# Reading an antibody's interface with a fungal ferroxidase

The starting design is an antibody Fv that sits against a stretch of strands and loops on a ferroxidase from Agaricomycetes. All structures and binding effects here are computed estimates that experiments would have to confirm.

Target sequence, possibly a single domain: MSKYHDLADESMDRLLESLEEIVENAEGAEDWEVDYSSGVLTLKVGEHGTYVINKQPPNMQIWLSSPTSGPKRYDYSNDNGGVWFYARDNKSLKNLLEEELKVILGNPVDVQA

Starting design: VH: EVQLVQSGAEVKKPGSSVKVSCKASGYTFTSFYIHWVRQAPGQGLEWIGEIFPYGEFIKYNQKFKDRATLTVDKSTSTAYMELSSLRSEDTAVYYCARDDIQHDFDGFDVWGQGTLVTVSS VL: DIQMTQSPSSVSASVGDRVTITCKASQSIRIDLAWYQQKPGKSPKLLIYKVGNLYSGVPSRFSDSGSGTDFTLTISSLQPEDFATYFCQQSYRLPLTFGGGTKVEIK

Computed backbone of the complex, before any changes:
């Protein structure tokens, strides 16, 4: 449990920092907002909706609610240097966000998780 | 009461298309995946695909990718499955079903009553 | 694709019997398995999800066990209303796949 919190908190912090960079600098993100409080990160992407990303300690997961693709449940995987991975979609949290935000913005972005 | 109510039975000729509707009631339609599953007479169950209504995000079983189209109408809380280029092998009962992964369920907790699609010349 | 293999394909049993049905996955699905009951002419009905979670309204004579690749459904004392076909389904990876079914018949 404490190892889960260490890993998840580090990932949520990296995620917040990279999303703040996108919100501040990316063309097309002028009305976006990101907030992180009590293990819950929200990213408002204008008229496209709101991403909600939260720690889910009972499952040792990070959960995502995407306005585009719906709910995702990520497990920490030591494979490939440690990523949060969702087997059902065969995608990492990082890759899912980069793909969806690229479509919204029209340009690639770098998301850290 | 949570319900999925499907359109009635259809008889189709080979090469044509069918569009089956699935009207949801009793819950927040946009917050749950809708899946489509079929069952040929005397056979097992085969997953066609899923749609997340809010963002209209779709995944297909590769077997059906070129012929199946999943859509929703959020204003009427209705999901649709269209299957084109019908063959006799497509004769089956077609089901819609709800998947509630938001509440840590991982199964189809509500099913439509099924729609028989018969493809014959 | 993850193949789900059920056995037996059918079983003949009497009221009061203990019935066990096996479902085997071609690769690990952890506990991401559901069991359904289907009666002739009806849609499937969810019994158990995520191994050990009995769906609301399902009698306690239904239970399951397993993790990884090998799973079982058990009906501890078969009742007249339990004569049906039973399916397992994995939800670990797309495409979602079902077992071939096990028909439980009156002996």

The prefixes H: and L: mark the binder's heavy and light chains, and unprefixed residues belong to the target. Numbering runs sequentially along each chain.

H:Tyr33 in CDR-H1 joins H:Phe52, H:Tyr54 and H:Phe57 in CDR-H2 to cover the target segment from Pro67 to Pro71. The target's Arg88 forms salt bridges with H:Glu50, H:Asp99 and H:Asp106, while CDR-L3 lies along Ala87 and Arg88.

## 1. Position H:52

What should we expect from tryptophan in place of H:Phe52?

Result: Binding is expected to improve greatly, and this variant becomes the baseline.

Phenylalanine rests against Ser69 and Gly70. Tryptophan keeps both contacts, reaches Pro71 and forms a hydrogen bond to the Pro67 backbone. Its broader ring and NH donor probably suit this exposed stretch of backbone, enough to outweigh the loss of the salt bridge between H:Asp99 and Arg88.

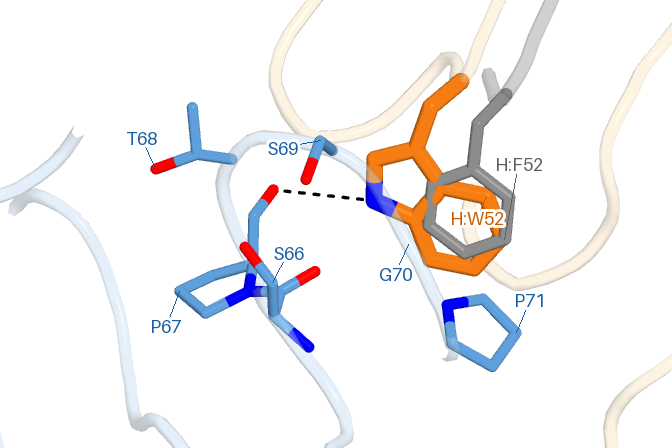
Tryptophan (orange) in place of H:Phe52 (gray), with target residues Ser66 to Pro71 in blue. The close-ups each come from a single predicted structure, whose polar contacts are dashed; the description keeps to bonds found in a majority of the models.

## 2. Positions H:54 and H:104

Better, worse or a tie: tryptophan in place of H:Tyr54, together with arginine in place of H:Asp104?

Result: Predicted to be far worse.

Tryptophan meets Pro67 as tyrosine does. In CDR-H3, however, aspartate's hydrogen bond to Asn59 and packing against Trp63 give way to an arginine that only grazes Arg73. The binder shifts, and H:Gly55 loses its backbone hydrogen bond with Pro67. Charge repulsion may contribute, but the two replacements cannot be judged separately.

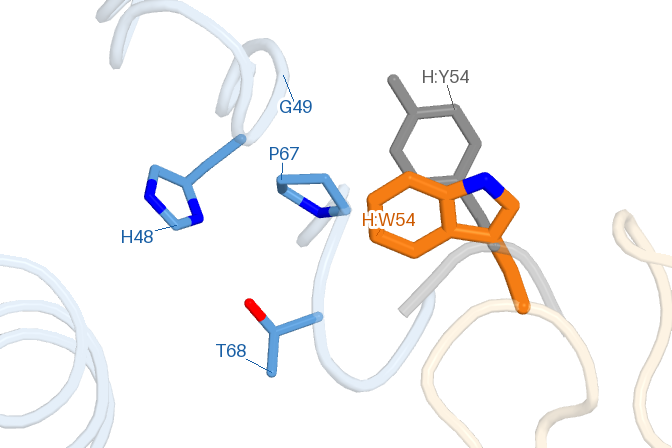
Tryptophan in place of H:Tyr54, with target His48, Gly49, Pro67 and Thr68.

## 3. Position L:96

Is the binder improved by valine in place of L:Leu96?

Result: Apparently not; predicted binding hardly changes, so leucine stays.

This CDR-L3 leucine only brushes Arg88, and the shorter valine makes no lasting contact. There seems to be little here to lose.

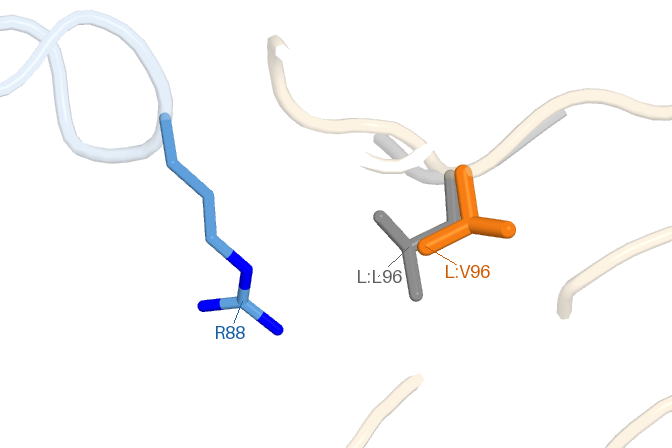
Valine in place of L:Leu96, with target Arg88.

## 4. Position L:94

Would isoleucine in place of L:Leu94 keep, gain or lose binding?

Result: It is predicted to lose binding.

Both side chains lie against Arg88, but this CDR-L3 position's backbone hydrogen bond to it disappears. Isoleucine branches closer to the main chain and may disturb its geometry. Arg88 gains a salt bridge with H:Asp99 and packing from L:Leu96, which apparently do not compensate.

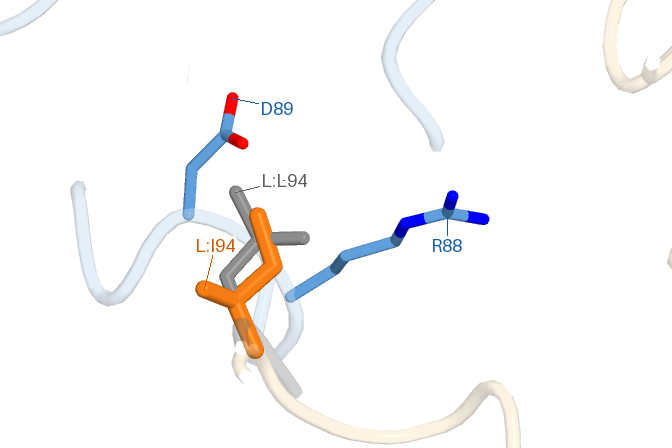
Isoleucine in place of L:Leu94, with target Arg88 and Asp89.

## 5. Position H:57

What is the likely effect of leucine in place of H:Phe57?

Result: Binding is expected to fall sharply.

Phenylalanine sits against Ser69. With leucine, the binder has no reliable placement on the target, so there are no new contacts to explain the loss.

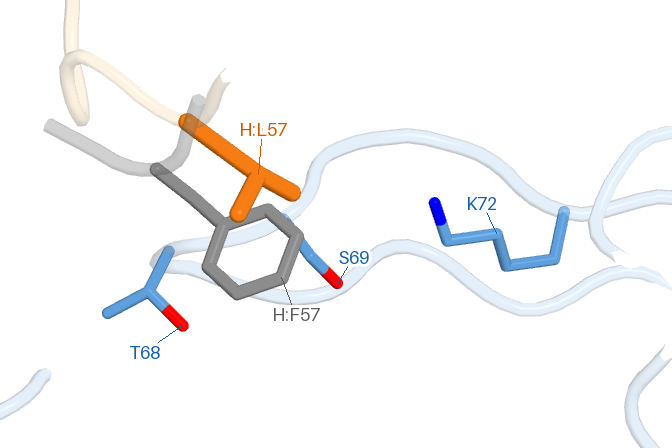
Leucine in place of H:Phe57, with target Thr68, Ser69 and Lys72.

## 6. Position H:52

How would you rate serine in place of H:Trp52: better, worse or tied?

Result: Far worse, by prediction.

Tryptophan spans Ser69 to Pro71 and bonds to the Pro67 backbone, whereas the serine variant finds no dependable pose. Serine can donate a hydrogen bond too, but it probably lacks the reach and surface needed here.

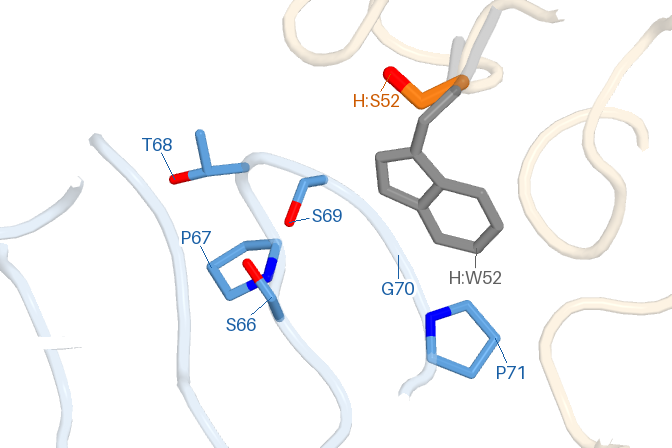
Serine in place of H:Trp52, laid onto the baseline pose beside target Ser66 to Pro71.

## 7. Position H:104

Does lysine in place of H:Asp104 improve the binder?

Result: It appears not; modelled binding weakens.

Lysine retains the packing against Trp63 but loses the hydrogen bond to Asn59. The salt bridge from H:Asp99 to Arg88 returns without rescuing the design. A positive charge near Arg73 may be unwelcome, which would also fit the arginine variant in trial 2.

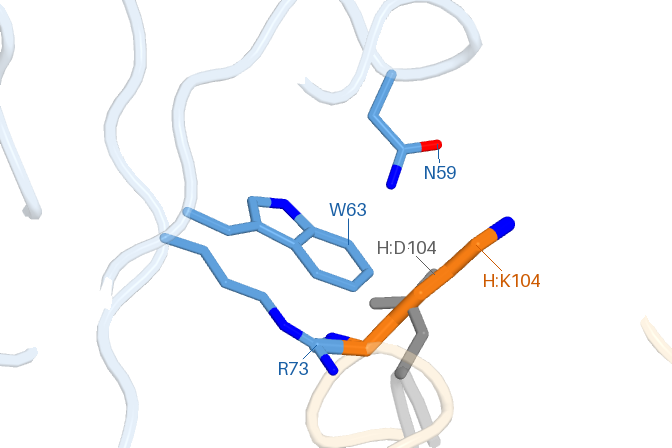
Lysine in place of H:Asp104, with target Asn59, Trp63 and Arg73.

## 8. Positions H:52 and L:96

With asparagine in place of H:Trp52 and tryptophan in place of L:Leu96, is binding kept, gained or lost?

Result: A large loss is predicted.

No trustworthy pose emerges. Asparagine removes the ring that covers Ser69 to Pro71, while tryptophan might crowd Arg88, which leucine touches only lightly. Trial 6 casts suspicion on the first replacement, though either could contribute.

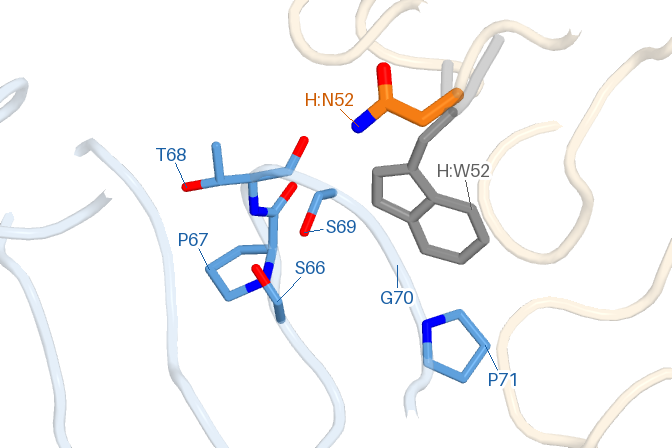
Asparagine in place of H:Trp52, overlaid on the baseline pose beside target Ser66 to Pro71.

## 9. Position H:52

What does tyrosine in place of H:Trp52 do to binding?

Result: It is expected to diminish binding.

Tyrosine lies along Thr68 to Pro71 but makes no hydrogen bond to Pro67. H:Gly55 also loses its backbone bond to Pro67, and H:Tyr33 its packing against Pro71. An aromatic ring seems sufficient to preserve a pose, while tryptophan's shape and NH may hold the neighboring contacts together.

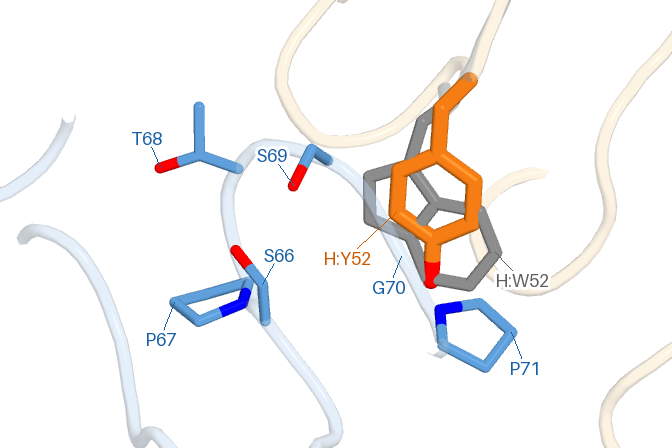
Tyrosine in place of H:Trp52, with target Ser66 to Pro71.

## 10. Position H:33

Is arginine in place of H:Tyr33 better, worse or level?

Result: It is computed to be far worse.

Tyrosine leans on Pro71 and forms hydrogen bonds with Lys72 and the Ser69 backbone. The arginine variant cannot be placed with confidence. A flexible, positive side chain is plausibly a poor substitute for that ring, especially beside Lys72.

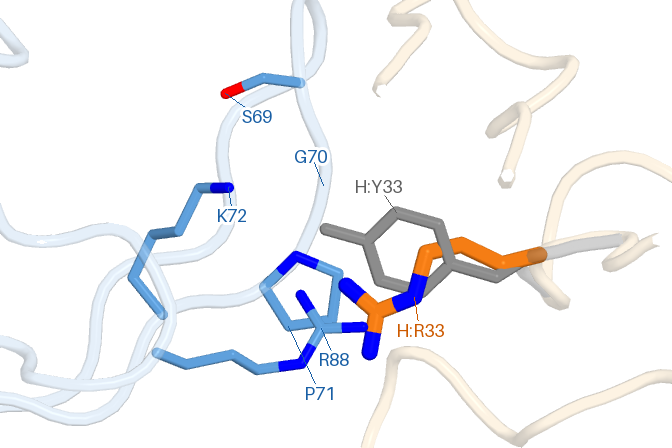
Arginine in place of H:Tyr33, set onto the baseline pose with target Ser69 to Lys72 and Arg88.

## 11. Position H:99

Is the design improved by glutamate in place of H:Asp99?

Result: It appears so; predicted binding strengthens, and glutamate joins H:Trp52 in the baseline.

In the design carrying H:Trp52, this CDR-H3 aspartate scarcely reaches Arg88. Glutamate forms a salt bridge with it, probably because its extra methylene carries the same charge farther.

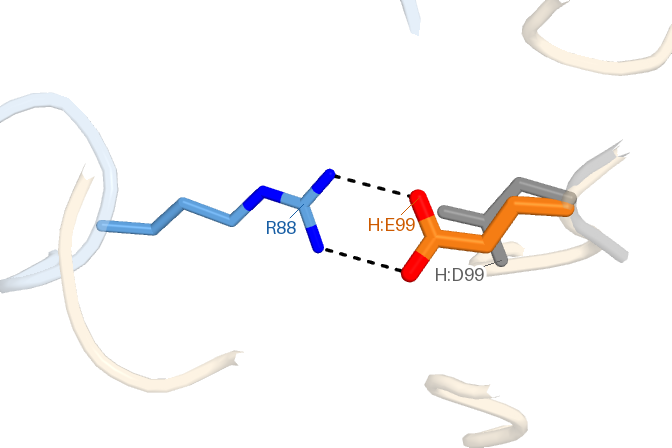
Glutamate in place of H:Asp99, with target Arg88.

## 12. Positions H:57 and H:105

Should serine in place of H:Phe57, combined with valine in place of H:Phe105, keep, gain or lose binding?

Result: A gain is predicted, and both replacements enter the baseline.

Serine touches Ser69 just as phenylalanine does. Neither residue at H:105 in CDR-H3 makes steady contact with the target, and H:Asp104 loses its hydrogen bond to Asn59. These contacts do not explain the gain, and neither replacement can take the credit alone. Despite leucine's outcome in trial 5, H:57 evidently needs no ring in this setting.

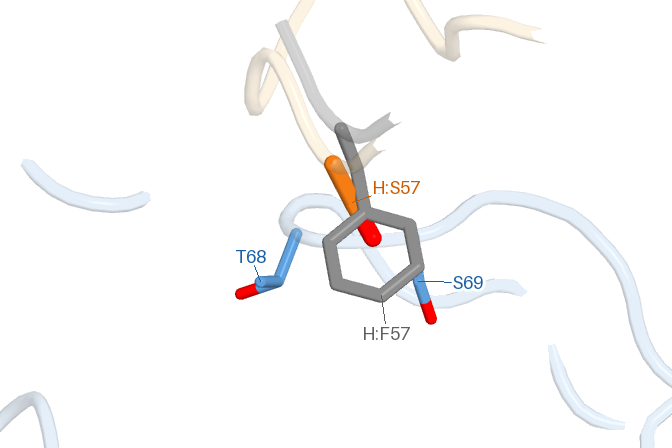
Serine in place of H:Phe57, with target Thr68 and Ser69.

## 13. Positions H:54 and H:107

Better, worse or a tie: leucine in place of H:Tyr54, plus alanine in place of H:Gly107?

Result: A predicted near tie, so the baseline stands.

Leucine takes over tyrosine's packing against Pro67, suggesting that a nonaromatic surface can serve. H:107 in CDR-H3 has no persistent target contact either way. H:Gln102 loses its backbone hydrogen bond to Arg73 and L:Leu96 its packing against Arg88, at little apparent net cost.

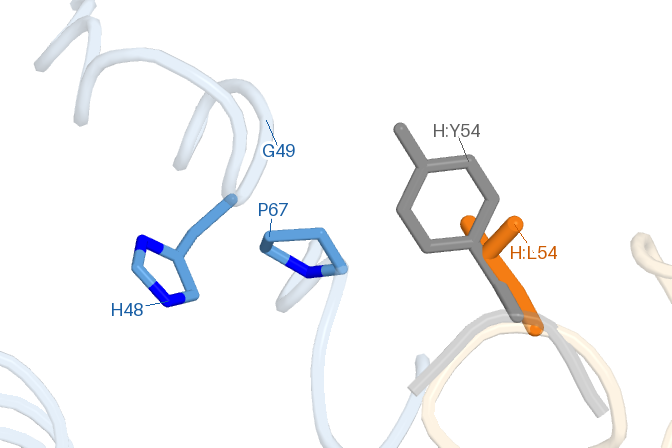
Leucine in place of H:Tyr54, with target His48, Gly49 and Pro67.

## 14. Position H:104

Does valine in place of H:Asp104 make a better binder?

Result: It seems not; expected binding is about the same, and aspartate stays.

In this baseline, aspartate rests on Trp63 and forms a salt bridge with Arg73. Valine keeps only the packing. Arg73 also loses its bond to the H:Gln102 backbone and comes near the like charge of L:Lys50, but a new salt bridge with H:Asp106 may compensate. Taken with trials 2 and 7, this suggests that avoiding a positive charge here matters more than keeping a negative one.

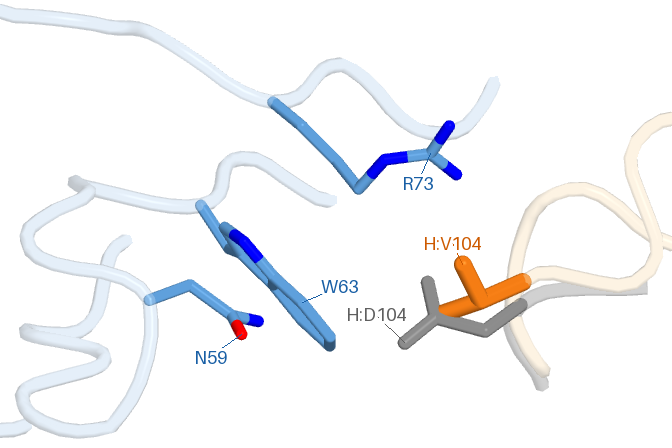
Valine in place of H:Asp104, with target Asn59, Trp63 and Arg73.

## What does this target want?

The best design of the series comes from trial 12 and is predicted to bind far better than the start. It carries H:Trp52, H:Ser57, H:Glu99 and H:Val105.

Final design: VH: EVQLVQSGAEVKKPGSSVKVSCKASGYTFTSFYIHWVRQAPGQGLEWIGEIWPYGESIKYNQKFKDRATLTVDKSTSTAYMELSSLRSEDTAVYYCAREDIQHDVDGFDVWGQGTLVTVSS VL: DIQMTQSPSSVSASVGDRVTITCKASQSIRIDLAWYQQKPGKSPKLLIYKVGNLYSGVPSRFSDSGSGTDFTLTISSLQPEDFATYFCQQSYRLPLTFGGGTKVEIK

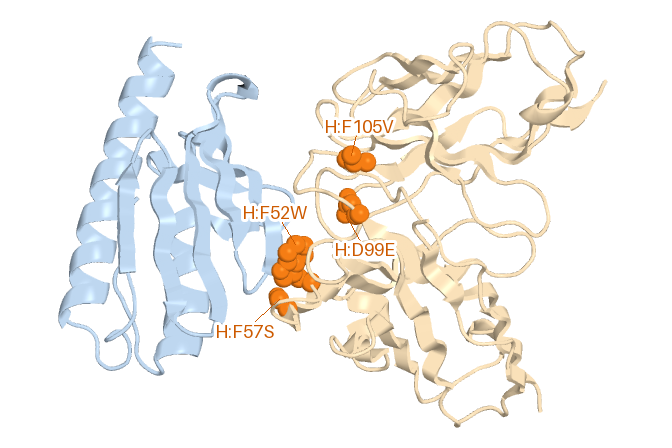
The final complex, with the target pale blue, the binder pale orange and the side chains that differ from the start as orange spheres.

Along Pro67 to Lys72, the predictions favor aromatic side chains that both pack and form hydrogen bonds: tryptophan at H:52 and tyrosine at H:33. Around Arg88, they favor acids with enough reach, H:Glu99 alongside H:Glu50, and leucine at L:94 with its backbone bond intact. Further contacts, untested here, run from H:Ile101 to Pro71, Arg73 and Arg88, from L:Tyr92 and L:Arg93 to Ala87, and from L:Arg30 to Asp75.

There appears to be more freedom elsewhere. H:104 and L:96 each tolerate valine, and H:54 accepts leucine when paired with alanine at H:107. Serine at H:57 is supported only in combination with valine at H:105.

The predictions argue against smaller side chains at H:52, arginine at H:33, a positive charge at H:104, isoleucine at L:94 and leucine at H:57.